# Side-chain swaps in a minibinder against a bacterial heme-binding protein

The target was a heme-binding protein from bacteria.

Target sequence: MGVVALMLSFALPGTGQANALPEIKALPLELAIKAGLATLDECSRNNYRVSVAVVDRGGNVKALLRHDGAGAHTPDSSFKKAYTSASLGRPTMELAELLVKVPRIQALRDMNDKILILGGGLPIKLDGQLVGGIGVGGAPGDQFDETCARAGLKAIGAE

Starting minibinder: MSDTIEVTLPDAAELLDEIVPDEAIVGILEVDDDGDGEPDLRVALFRDGTFAVVLTSRGDTYLIEATPDADVEPDPALLARIARIVLDAR

All structures and binding effects described here were predicted by computer, and none was measured in an experiment.

## The second helix and the fourth strand

The first mutant carried L78→F in the binder's second helix, where the leucine had made no lasting contact with the target. Computed binding went up, and this mutant became the baseline, the design on which further swaps were made. F78 rested against target L29, suggesting that the larger ring reached a nonpolar surface the leucine had missed. Other contacts shifted too: binder I82 replaced F51 and I85 against target I33, binder I85 met target K34, and binder T67 lost a hydrogen bond to the backbone of target V61.

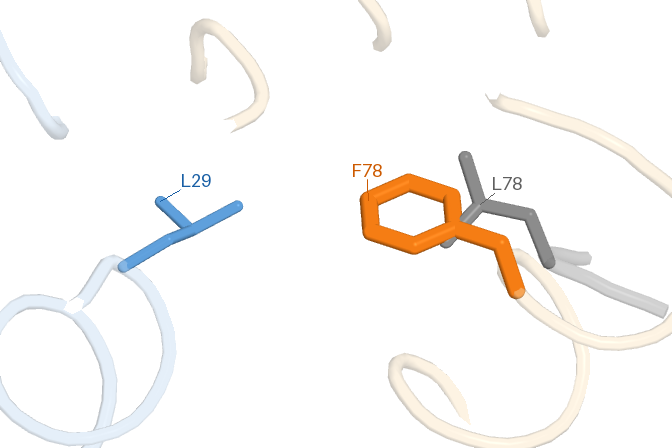
Binder L78→F beside target L29, with the old side chain in gray, the new one in orange and the target in blue. These views use one predicted model apiece and draw its polar contacts as dashes; the discussion ignores those that don't recur across predictions.

Next came D60→R in the binder's fourth strand, where the aspartate had lain against target H67 and hydrogen-bonded to it. The swap was predicted to impair binding and was dropped. Arginine kept both interactions and added a hydrogen bond to target N47, but it brought a positive charge close to target R49. Repulsion may have outweighed the extra bond.

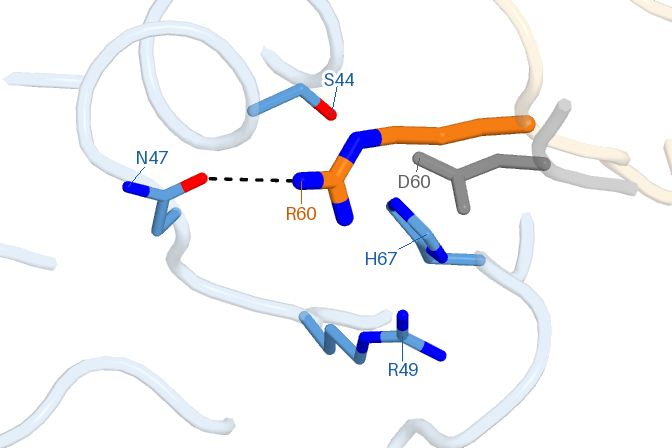
Binder D60→R with target S44, N47, R49 and H67.

Further along that strand, L63→F replaced a leucine whose backbone was hydrogen-bonded to that of target R66. Computed binding stayed about level, and the baseline kept its leucine. The backbone bond survived, and the ring lay against target R66 and D68. These charged residues probably offered little reward for added nonpolar surface.

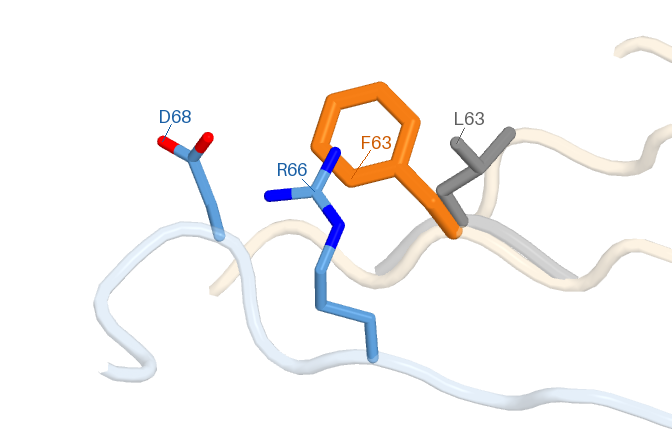
Binder L63→F with target R66 and D68.

## The fourth strand and the binder's loops

A70→D changed a binder loop residue that had no persistent contact with the target. The swap was computed to be favorable and joined F78 in the baseline. The aspartate made no steady contact either, so direct interactions did not explain the gain. An effect on loop shape or longer-range electrostatics was possible.

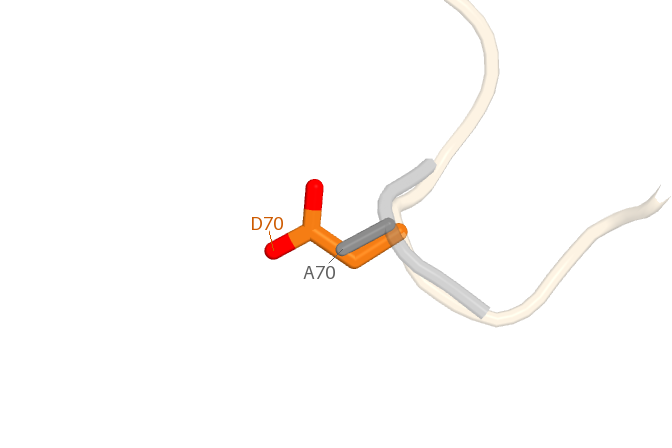
Binder A70→D, with no target residue near enough to be drawn.

On this new baseline, L63→F was tried again, with the leucine still paired through its backbone to target R66. This time computed binding went down, and the mutant was set aside. The ring met target R66 and D68 as before and the backbone bond held, so the contacts gave no reason for the different result.

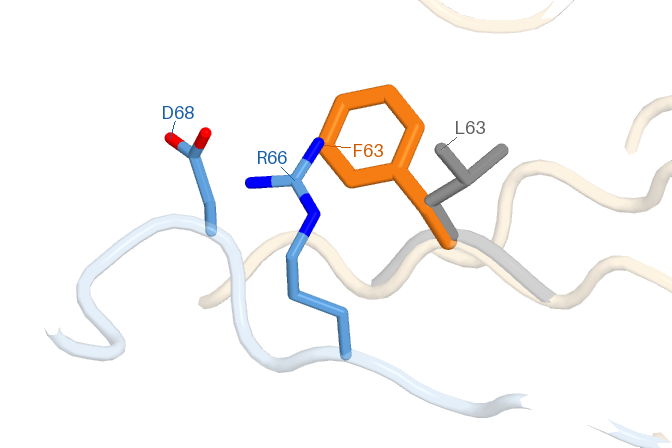
Binder L63→F on the baseline containing D70, with target R66 and D68.

D60→R was also repeated, again removing the aspartate that touched and hydrogen-bonded to target H67. It was computed to be strongly unfavorable, and D60 stayed. Here the arginine leaned on H67 without a hydrogen bond, while binder I64 gained a contact with target L37. Losing the bond as well as the negative charge may have made the penalty larger than before.

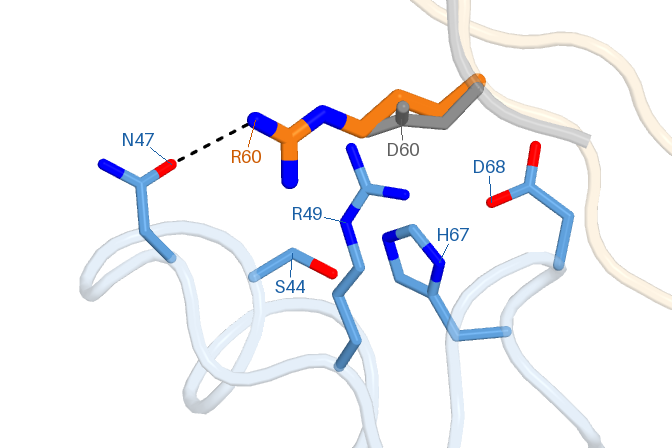
Binder D60→R with target S44, N47, R49, H67 and D68.

The swap I19→M fell in a loop early in the binder chain, where the isoleucine had no regular partner on the target. Predicted binding was essentially unchanged, and the swap was not kept. Methionine found no partner either, as might be expected when one nonpolar residue replaces another away from the interface.

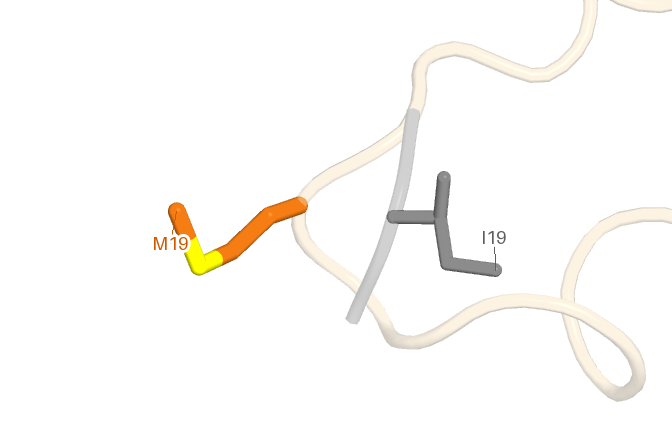
Binder I19→M, with the old binder laid onto the new pose and no target residue close enough to show.

In the loop after the binder's fourth strand, T67→E replaced a threonine that shared a backbone hydrogen bond with target K62. The swap was predicted to improve binding and was carried forward. The glutamate only grazed target L29, V61 and K62, and the backbone bond was no longer seen. Attraction to the positive lysine may have helped, but such faint contacts left the cause uncertain.

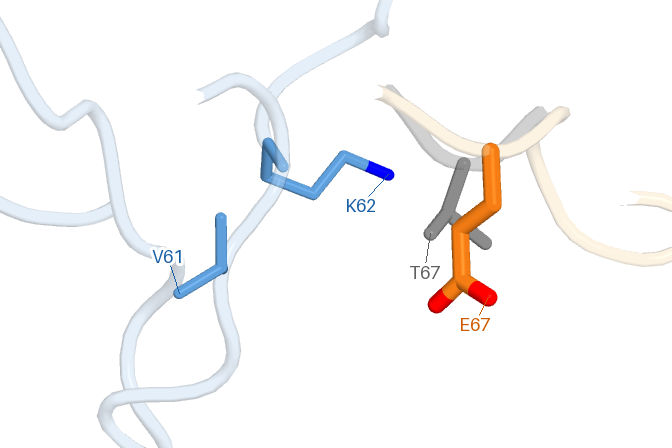
Binder T67→E with target V61 and K62.

Two residues along came D69→S. The aspartate had nestled against target P28 and L29, hydrogen-bonded to the L29 backbone and formed a salt bridge with target K62. Computed binding went down sharply, so the baseline retained D69. The mutant could not be placed reliably on the target, leaving its contacts unknown. Serine is shorter and uncharged, and it probably could not replace a carboxylate that held both a backbone amide and a lysine.

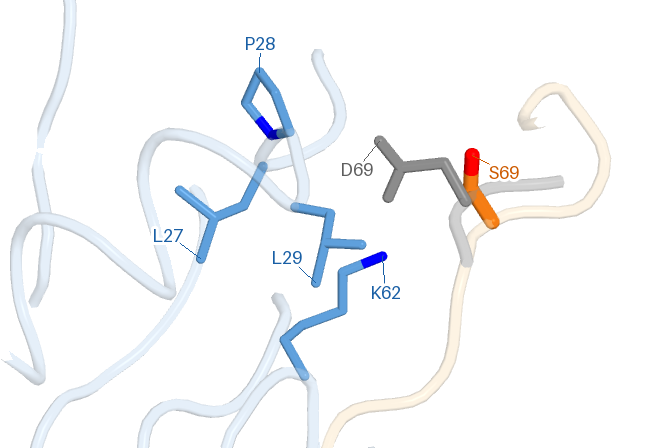
Binder D69→S with target L27, P28, L29 and K62.

## The surface around target L37 and the paired strands

V86→I enlarged a residue of the binder's second helix that sat against target L37. The swap was computed to be roughly neutral, and the valine remained. Isoleucine touched the same leucine, so its extra carbon apparently added little. Elsewhere, binder Y62 met target R66 and binder E67 formed a backbone hydrogen bond with target K62, without any clear net benefit.

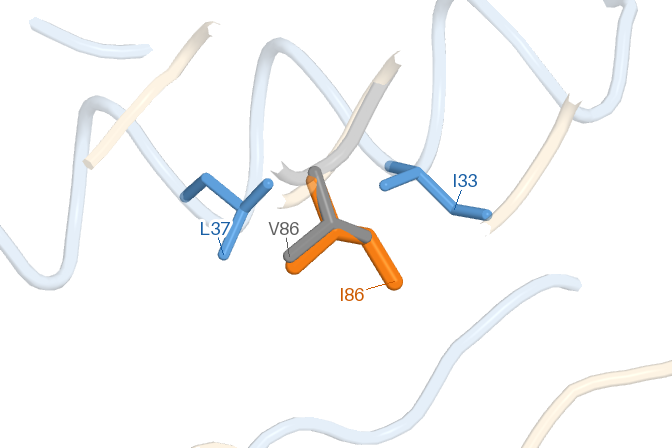
Binder V86→I with target I33 and L37.

Back in the fourth strand, E65→L altered a binder residue whose only steady contact was a backbone hydrogen bond with target L64. The prediction was unfavorable for binding, and the swap was discarded. The backbone bond persisted and the leucine gained no new partner, so the contacts did not account for the loss. Perhaps a charged side chain suited a position with nothing nonpolar to cover.

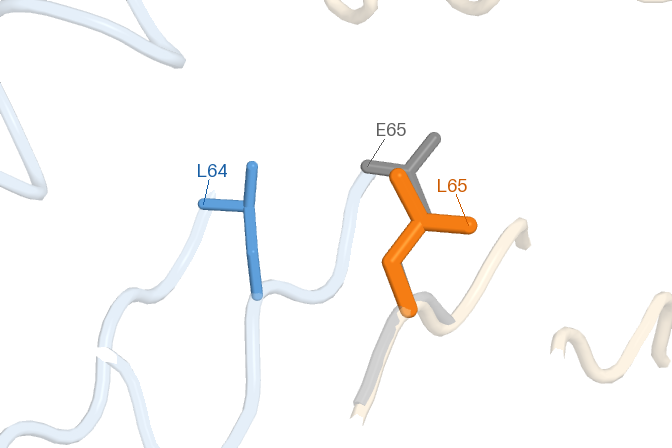
Binder E65→L with target L64.

D60→T put a small, neutral residue in place of the binder aspartate that contacted and hydrogen-bonded to target H67. This was predicted to impair binding severely, and the baseline was left as it stood. Threonine still touched H67 but made no hydrogen bond. Together with the arginine mutants, one of which kept that bond and still lost ground, this suggested that the site favored the carboxylate's charge as well as its hydrogen bonding.

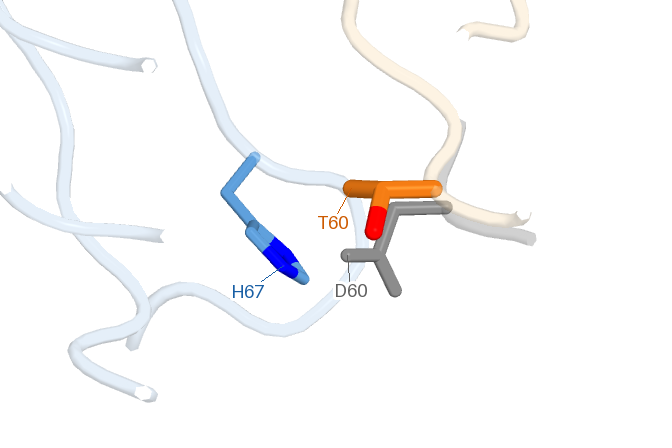
Binder D60→T with target H67.

In the binder's third strand, L55→F replaced a leucine that had only brushed target L37. Computed binding went up, and F55 entered the baseline. The ring settled against L37, while binder V86 lost its contact with that residue and binder I82 picked up contact with target I33. As at position 78, a larger nonpolar side chain seemed to close a gap to a target leucine.

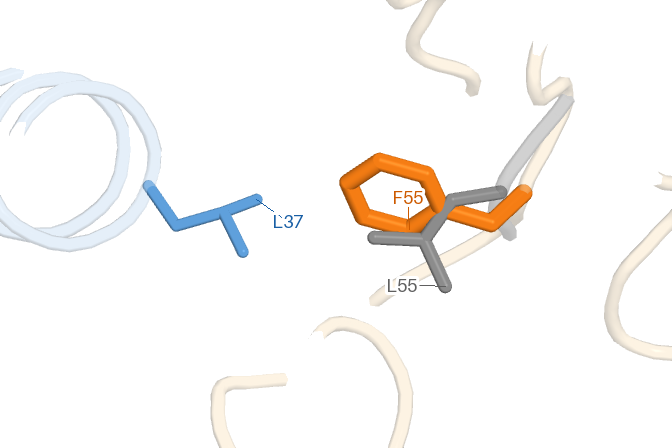
Binder L55→F with target L37.

I64→Q introduced a polar amide in the binder's fourth strand, where the isoleucine had pressed against target L65. The swap was computed to be highly unfavorable and was rejected. No dependable bound arrangement emerged for the mutant. A likely reason was that glutamine would have to give up water on a nonpolar surface without receiving hydrogen bonds in return.

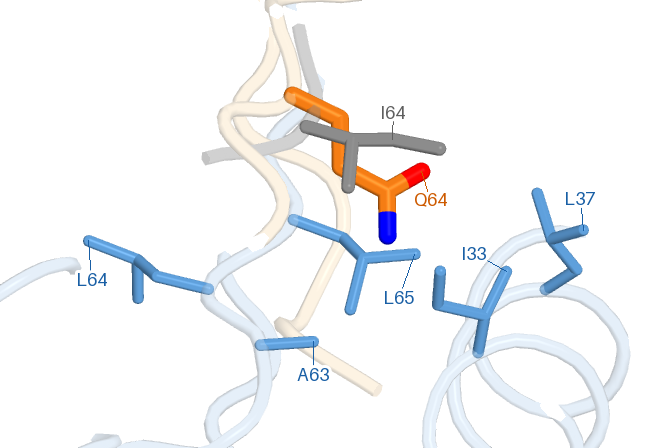
Binder I64→Q, with the mutant laid onto the earlier design's pose beside target I33, L37, A63, L64 and L65.

L63→F was then made on a baseline in which the leucine touched target R66 in addition to pairing with its backbone. Computed binding hardly moved, and the leucine was retained. Phenylalanine preserved both interactions and reached target D68, but binder T61 lost its packing against that residue. One contact may simply have been traded for another.

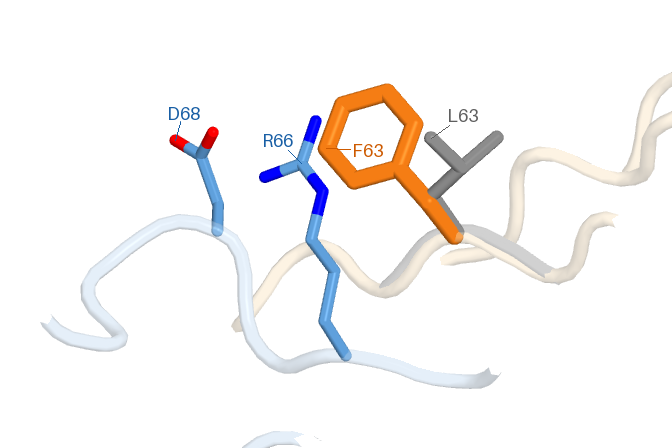
Binder L63→F on the baseline containing F55, with target R66 and D68.

## The whole interface

The best design combined L78→F + A70→D + T67→E + L55→F. Its predicted binding was far better than that of the starting minibinder, and its interface was modelled with confidence.

Final minibinder: MSDTIEVTLPDAAELLDEIVPDEAIVGILEVDDDGDGEPDLRVALFRDGTFAVVFTSRGDTYLIEAEPDDDVEPDPAFLARIARIVLDAR

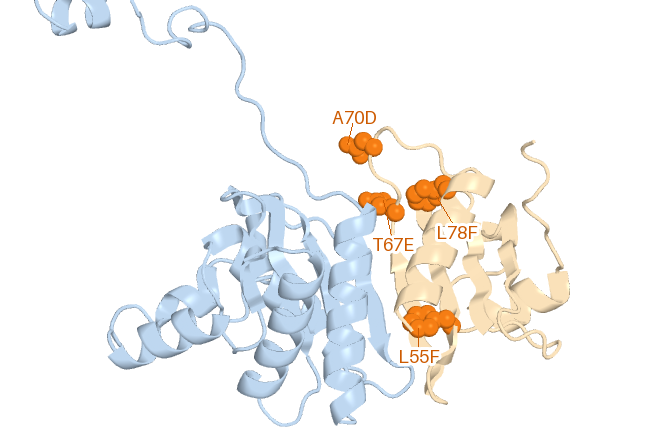
The final complex, with the target in pale blue, the binder in pale orange and the side chains that differ from the start as orange spheres.

The predictions favored a binder whose fourth strand paired with the target backbone, with binder T61, L63 and E65 bonded to target D68, R66 and L64, respectively. Along this strand, nonpolar I64 lay on target L65 and was much preferred to glutamine. Binder Y62 touched target L40 and H67 and hydrogen-bonded to target S44, while binder R58 and R81 formed salt bridges with target D41 and E30, although these three binder positions were never varied.

Near each end of the strand, the predictions favored an aspartate: binder D60 at target H67, and binder D69 at target K62 and the L29 backbone. Acidic residues were also preferred at binder positions 67 and 70, for less clear reasons. The nonpolar face of the target helix suited large hydrophobic partners, with binder F51 and F78 on target L29, F51 and I82 on target I33, and F55, joined by the smaller A89, on target L37.

The changes to avoid, according to the predictions, were removing the carboxylate at binder position 60 or 69, making position 64 polar, and exchanging E65 for leucine. Aromatic bulk raised computed binding where it reached a target leucine, but brought no gain at position 63, where it met charged residues.